# Side-chain changes in a minibinder against a phage baseplate assembly protein

The target was a phage baseplate assembly protein from Gammaproteobacteria.

Target sequence: MSSASGAAVEGESHLKQSIEDILLTPVGSRLMRREYGSALFSLLDQPDNEVTRLRLISAAVIALWKWEPRITPTQITFESVAQGARTMTISAQRSDSLSAITTDITI

Starting binder sequence: NDAEFRFDLPAAPIADFALNPGDDPDEEEILGRQFRRFSDEEFDEIVRRAREILRRAGVSEEEIRRAIRKARRIWRRAKQ

The predicted pose of the binder on its target:
């Protein structure tokens, strides 16, 4: 029996890196792939209110649906941290294995 | 309850139709692909969640109806 546990951990780490890269790359910032990324950065200077949080969730889910088809986002939440930064927590399900992934990014 | 969280994610782009009313055909194709994964009952719940979000945000019923009509158009086209 081959060791599948190591491959599963590596694959999950790769998916988390992909999620982080998609969300933390501003649309238009890559010269060879200008559509790649998310619109999150255009929203970060907006007031922290219910409308802005809705728009952040919309931008994130559209970016992930567009650029990371191997997962299905299930939940996105925010937590304020020091100095106006906030942690966005993304929960998703892998399309191929139905196992869950959770990762955090600071924005 | 926790069931509401499952529909909040797909409800957010629908609600954003009222807050950012421009048309983007590429975005609509992505949304249609995702929306068709839901059953009729699930999509109705997603719409209900989007309506609640918009009402809490103070959006007029006319703008809410317009956003919902767009979402249902995308969903029905994707189900064909």
């Amino acid at each position: 029996m081959s060791s599948a546990s190591g491959a599963a951990v590596e694959g999950e780490s790769h998916l988390k890196q992909s999620i982080e890269d998609i969300l933390l790359t501003p649309v238009g910032s890559r010269l060879m792939r200008r559509e790649y990324g998310s619109a999150l950065f255009s929203l970060l200077d907006q007031p922290d209110n219910e409308v802005t949080r809705l728009r952040l969730i919309s931008a994130a889910v559209i970016a992930l649906w567009k650029w990371e088809p191997r997962i299905t986002p299930t939940q996105i939440t925010f937590e304020s941290v020091a100095q106006g930064a906030r942690t966005m927590t993304i929960s998703a399900q892998r399309s191929d294995s139905l196992s869950a992934i959770t990762t955090d990014i600071t924005i | 309850n926790d069931a509401e969280f499952r529909f909040d994610l797909p409800a957010a782009p629908i609600a954003d139709f009222a807050l950012n009313p421009g048309d983007d055909p590429d975005e609509e194709e992505i949304l249609g692909r995702q929306f068709r994964r839901f059953s009729d009952e699930e999509f109705d719940e997603i719409v209900r969640r989007a309506r609640e979000i918009l009402r809490r945000a103070g959006v007029s019923e006319e703008e809410i109806r317009r956003a919902i009509r767009k979402a249902r158009r995308i969903w029905r086209r994707a189900k064909q």

All structures and effects on binding were predicted computationally, and none was measured.

## Candidate 1: L9D + A12G + L31T

Three nonpolar binder residues were changed together. On helix 1, L9 lay against the target's P73, T74, Q75 and I76, and A12 against its I57 and S58. On helix 2, L31 touched target W65.

Predicted affinity fell sharply, and no reliable bound structure emerged. Burying an aspartate, loosening a helix with glycine and shrinking a hydrophobic contact could each have contributed.

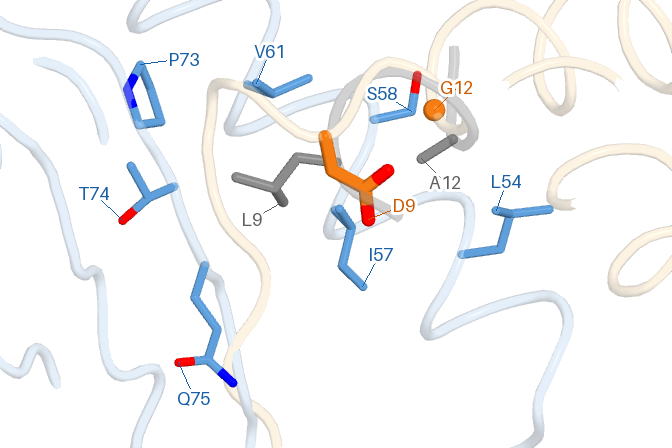
L9D and A12G laid onto the earlier pose near target I57, S58 and P73, with old side chains gray, new ones orange and target residues blue. Here and below, any dashes link polar atoms that lie close in one sampled model; some don't hold up in repeat predictions, and the text doesn't count them.

## Candidate 2: A12I

The binder's A12, which presented only a methyl group to target I57 and S58, became isoleucine.

Predicted affinity rose, and A12I entered the parent sequence. I12 kept both contacts and reached target L54, probably covering this hydrophobic stretch of helix more fully. Binder D16 also gained a hydrogen bond to target S58, although some neighboring packing was lost.

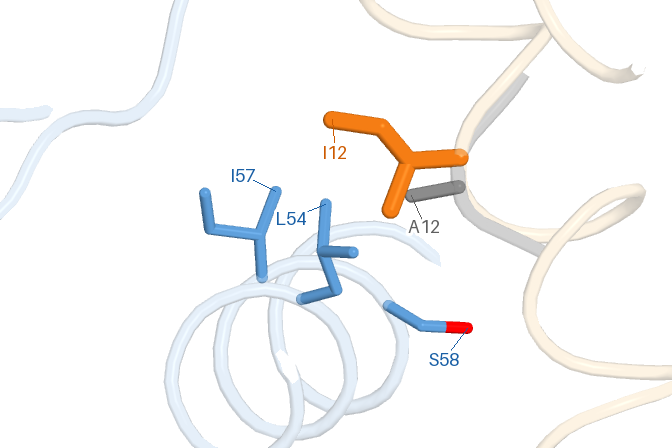
A12I beside target L54, I57 and S58.

## Candidate 3: L9R + I30Y + L31V

In the new parent sequence, L9 sat among target V61, P73, T74 and I76. Binder I30 touched target W65 and K66, and binder L31 shared that tryptophan.

Predicted affinity was far lower, and the binder could not be placed with confidence. A charged arginine in a largely nonpolar site was a plausible cause, though the helix 2 changes may also have mattered.

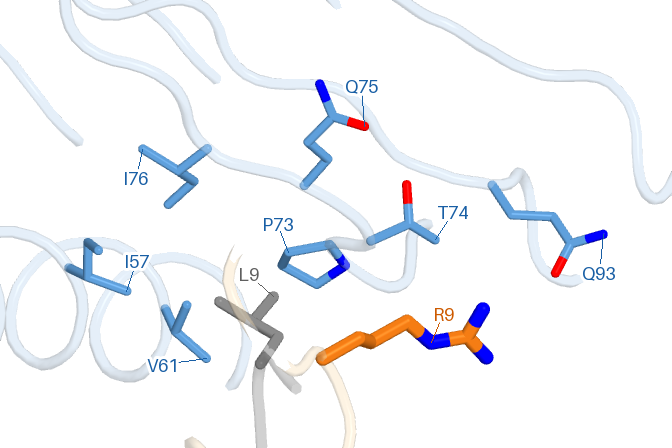
L9R among target V61, P73, T74 and I76.

## Candidate 4: I30Q + Q34F

These changes reversed the polarity of two binder positions a turn apart. Both I30 and Q34 had rested on target W65, with I30 also meeting target K66.

The pair was expected to hurt badly. F34 touched target W65 and T72, but Q30 only grazed the tryptophan and left the lysine. The added ring apparently could not replace the hydrophobic packing of I30, or was itself a poor fit.

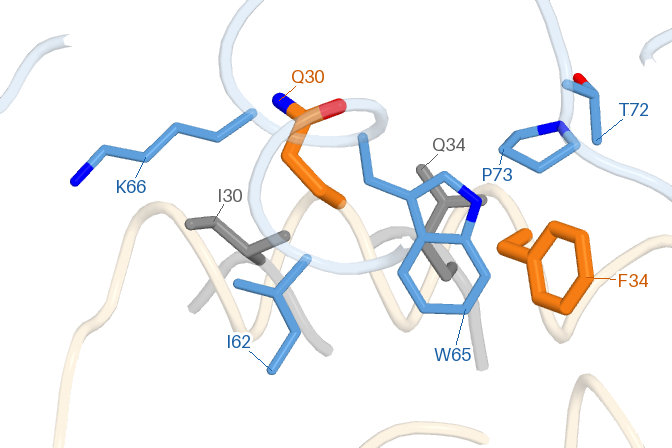
I30Q and Q34F around target W65, K66 and T72.

## Candidate 5: I12L + P13L + Q34K

Before these changes, binder I12 contacted target L54, I57 and S58, binder P13 met target V61 and W65, and binder Q34 leaned on the same tryptophan.

A steep fall in predicted affinity followed. With no dependable model of the complex, contacts could not explain it, though two adjacent leucines may have fitted the target helix poorly.

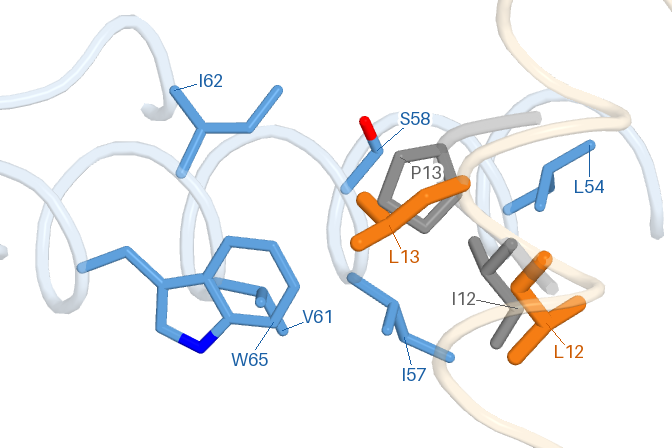
I12L and P13L facing target L54, I57, V61 and W65.

## Candidate 6: A57L

Leucine replaced A57, a residue on binder helix 3 with no consistent target contact.

Predicted affinity was essentially unchanged, so the parent sequence was retained. L57 reached target E50 and binder L31 picked up target I62, while binder I53 lost target L54. The gains and the loss may have cancelled.

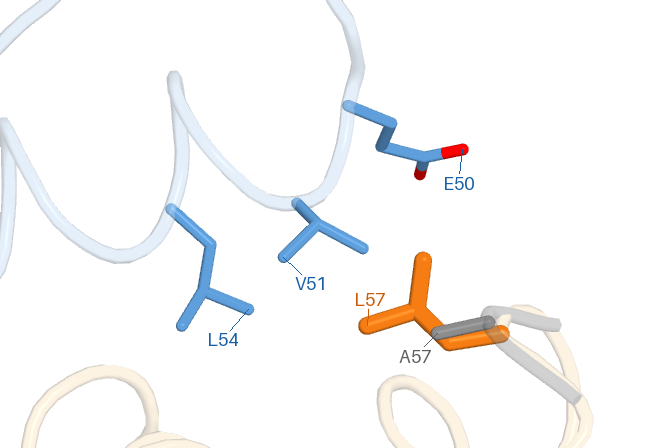
A57L near target E50, V51 and L54.

## Candidate 7: L9D + I30E + Q34F

Acidic residues replaced binder L9, between target V61 and the P73 strand, and binder I30, against target W65 and K66. Binder Q34, also on the tryptophan, became phenylalanine.

Predicted affinity was much lower, with no trustworthy binding arrangement. Carboxylates are costly to strip of water, which probably outweighed any attraction between binder E30 and target K66.

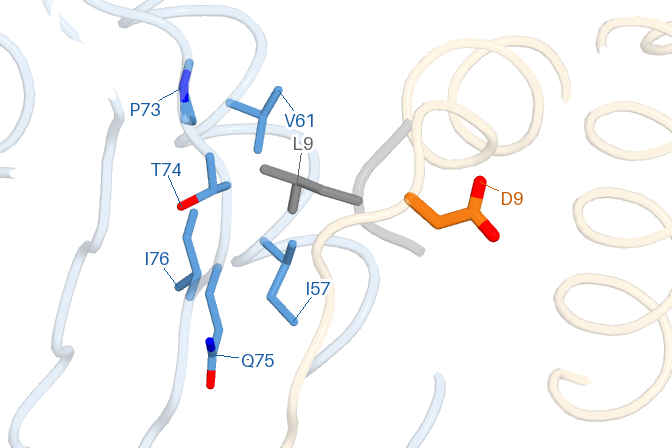
L9D beside target V61, P73, T74 and I76.

## Candidate 8: P13L + D16M + Q34K

Binder D16 had lain against target R55 and hydrogen-bonded to target S58. It was changed along with P13, which touched target V61 and W65, and Q34, which touched target W65.

Predicted affinity fell a long way. M16 packed against target L54, R55 and S58 but made no hydrogen bond. K34 stayed on the tryptophan, and L13 added target S58 as binder I12 lost it. The missing bond or crowding by leucine could have been responsible.

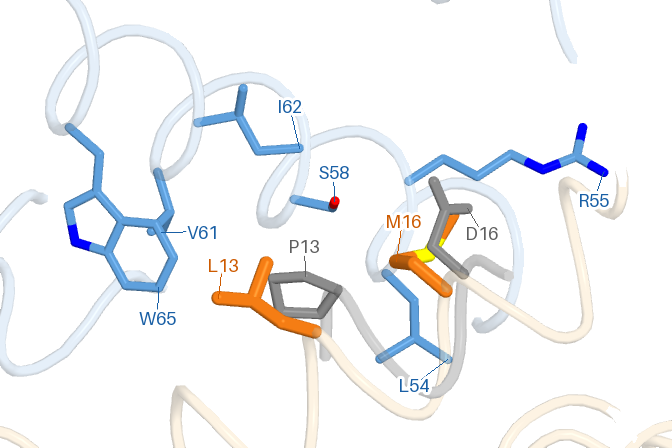
P13L and D16M along target R55, S58, V61 and W65.

## Candidate 9: P10A

Alanine replaced the binder's P10, a helix 1 residue that only brushed target W65.

This change was expected to hurt greatly. A10 made the same glancing contact, but binder P13 lost target V61. Proline restricts the backbone, so its removal may have altered how the helix sat in this sequence, although the contacts explained little of so large an effect.

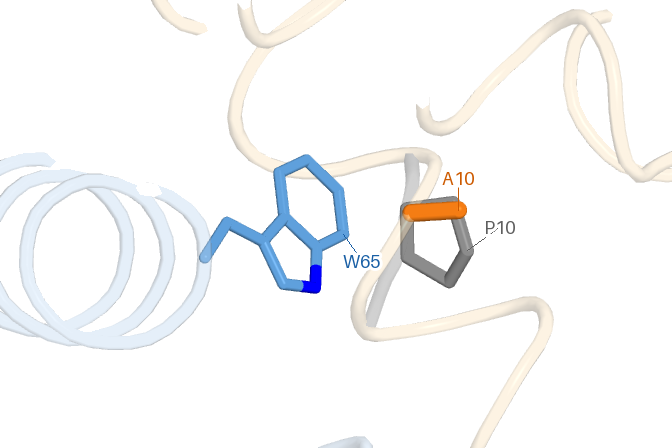
P10A next to target W65.

## Candidate 10: F5I + L9Y + Q34V

In the parent sequence, F5 skimmed target T74, L9 nestled between target V61 and the P73 strand, and Q34 met target W65.

The combination had far lower predicted affinity. The binder shifted, with I5 on target R53, V34 still on target W65, and Y9 on target W65 and T72. Tyrosine had left the leucine's site, suggesting that its ring did not suit the space.

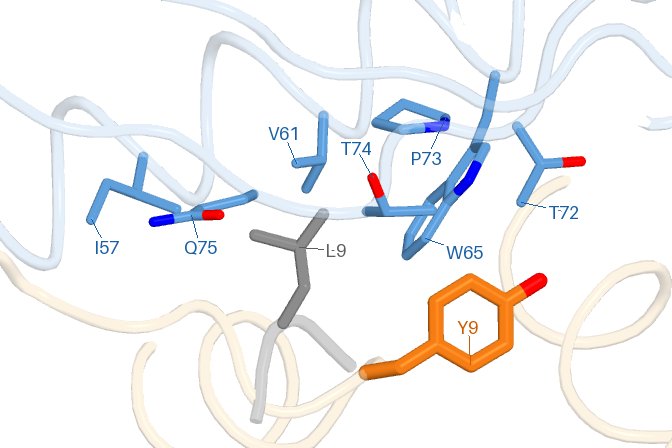
L9Y with target V61, W65, T72 and P73.

## Candidate 11: L31A

Binder L31, one of several residues surrounding target W65, was trimmed to alanine.

Predicted affinity fell heavily. A31 made no lasting contact and the binder moved, its I12 losing target L54 and its F5 meeting target E50 and R53. The leucine therefore seemed to help hold the whole binder in position.

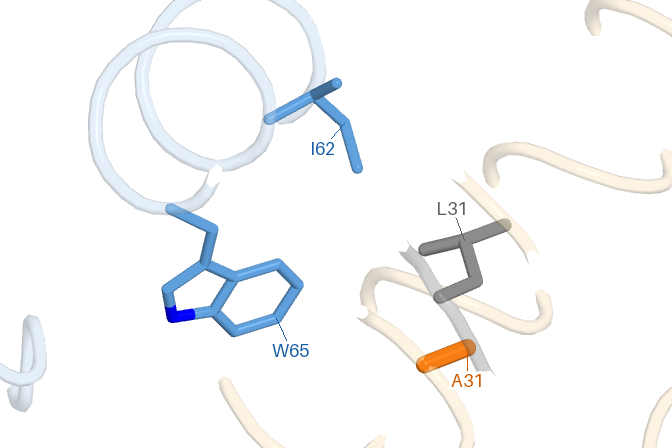
L31A opposite target I62 and W65.

## Candidate 12: L9W

The largest aromatic side chain replaced binder L9, the partner of target V61, P73, T74 and I76.

Predicted affinity came out much lower. W9 added target W65 and T72 and a hydrogen bond to the backbone of target P73, but lost target I76. Binder D26 also approached the like-charged target E35. Leucine's fit apparently mattered more than a wider spread of contacts.

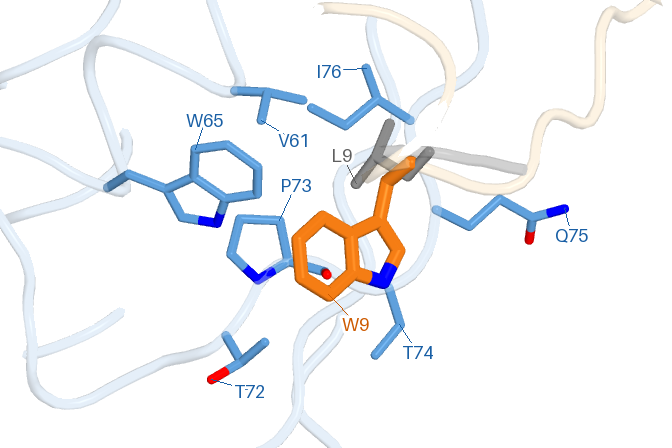
L9W among target V61, W65, P73 and I76.

## Candidate 13: I30V

Binder I30, lying across target W65 and K66, was shortened by one carbon.

Predicted affinity held about level, and the change was not kept. V30 retained both partners, suggesting that a smaller branched hydrophobic residue sufficed.

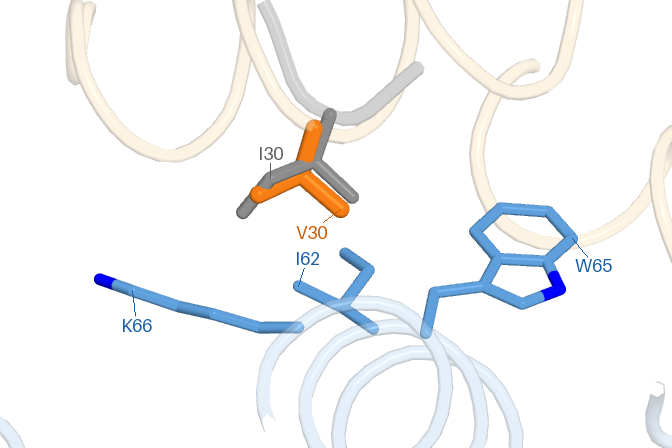
I30V against target W65 and K66.

## Candidate 14: D2N + L19Y

The binder's D2 had no stable target contact, while its L19, at the other end of helix 1, touched target V51 and L54.

Predicted affinity was higher, and both changes joined the parent sequence. Y19 extended to target R55, with which binder D16 now formed a salt bridge. N2 still had no steady partner, so the broad tyrosine ring was the likelier contributor, but neither change was tested alone.

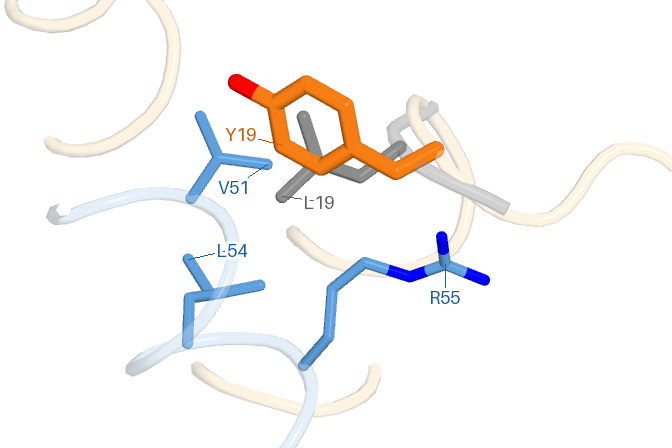
L19Y beside target V51, L54 and R55.

## Candidate 15: P13M + I30W + Q34L

All three binder positions bordered target W65, with P13 also touching target V61 and I30 touching target K66.

Together the changes were expected to hurt severely. M13 and L34 both lost target W65, W30 traded target K66 for V61, and binder L9, I12 and D16 each gave up some packing. Extra bulk may have pried helix 1 from its seat.

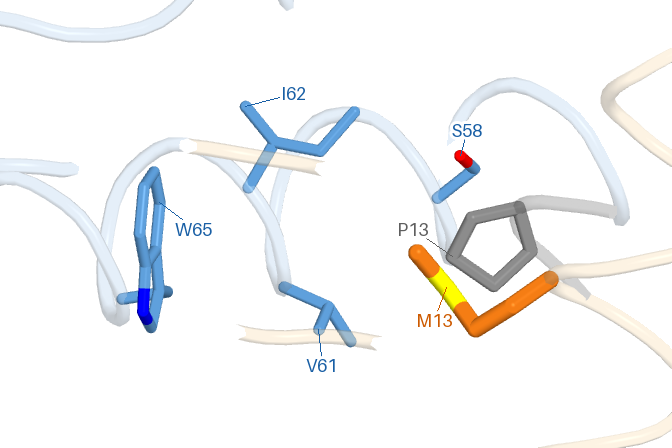
P13M near target S58, V61, I62 and W65.

## Candidate 16: F5R + P10A + A57L

Binder F5 and P10 made only marginal contact with target T74 and W65, respectively, and binder A57 had no regular partner.

Predicted affinity rose, and all three changes were carried forward. R5 packed against target T74, neighboring binder R6 gained target T72, and L57 reached target E50, while A10 still only brushed the tryptophan. Flexible, polar arginine may have suited the threonine-bearing strand. However, P10A alone had been strongly unfavorable and A57L neutral in an earlier parent sequence, so the gain could not be assigned to one change.

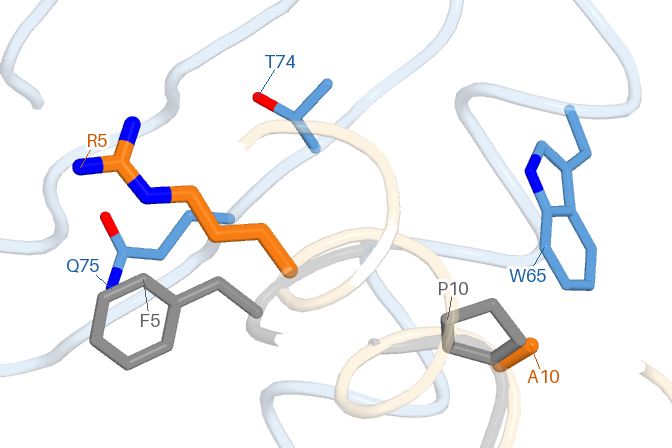
F5R and P10A with target W65, T74 and Q75.

## Candidate 17: Q34W + L57D

Tryptophan replaced binder Q34, which rested on target W65, and aspartate replaced binder L57, which rested on target E50.

Predicted affinity fell markedly. D57 placed a negative charge near target E50, a likely source of repulsion. W34 touched target W65 and T72, but binder L9 and P13 both lost target V61, so the large ring may also have disturbed the fit.

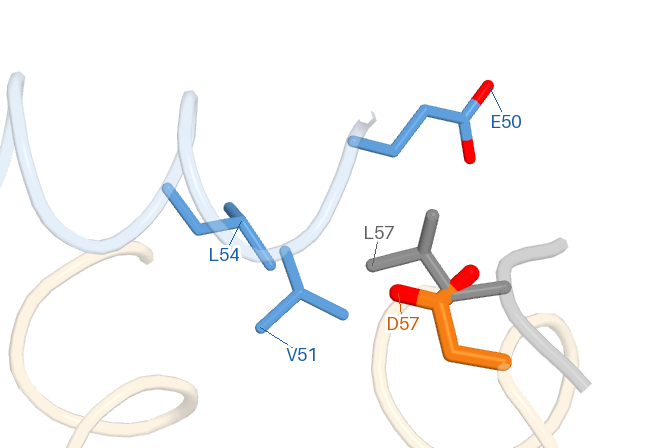
L57D near target E50, V51 and L54.

## Candidate 18: R56Y

On binder helix 3, R56 had formed a salt bridge with target E50 before being changed to tyrosine.

Predicted affinity scarcely moved, and the parent sequence stood. Y56 packed against target E50 and hydrogen-bonded to it, while binder L57 lost that contact. One polar interaction seemed able to substitute for the other.

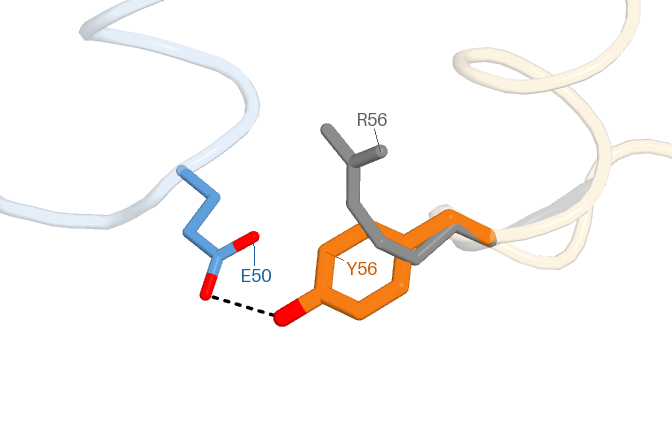
R56Y beside target E50.

## The resulting design and the target's preferences

Candidate 16 was the best design, carrying D2N + F5R + P10A + A12I + L19Y + A57L. Its predicted affinity was far higher than that of the starting binder, and its interface was modelled with confidence.

Final sequence: NNAERRFDLAAIPIADFAYNPGDDPDEEEILGRQFRRFSDEEFDEIVRRAREILRRLGVSEEEIRRAIRKARRIWRRAKQ

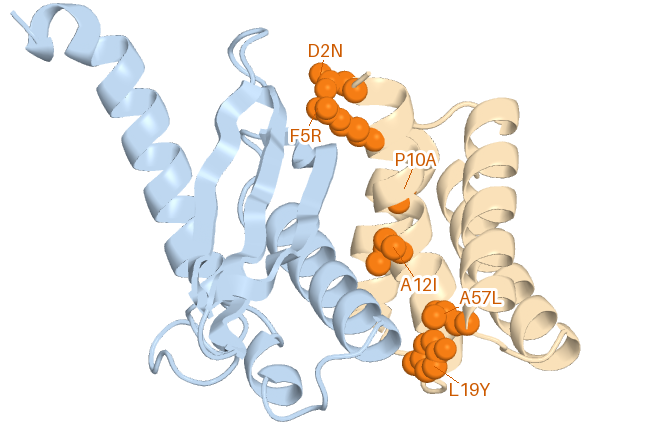
The final complex, with the target pale blue, the binder pale orange and side chains that differ from the start as orange spheres.

Along binder helix 1, the predictions favored leucine at position 9, between target V61 and the P73 strand, and isoleucine at 12, against target L54 and I57. The best design also kept compact proline at 13 and aspartate at 16, which bonded to target R55 and S58. Tyrosine at 19 and arginine at 5 extended the interface, though positions 5, 13, 16 and 19 were only ever changed alongside others.

Around target W65, the predictions favored binder helix 2 with isoleucine or valine at 30, leucine at 31 and, again on evidence from combined changes only, glutamine at 34. Target E50 accepted arginine or tyrosine at binder position 56 and leucine at 57.

The predictions argued against charged or aromatic residues at binder position 9, shorter side chains at 31 and, less directly, larger ones at 13, polar or aromatic ones at 30 and an acid at 57. Alanine at 10 depended on its context. Overall, they favored closely fitting hydrophobic side chains flanked by complementary polar groups over added bulk.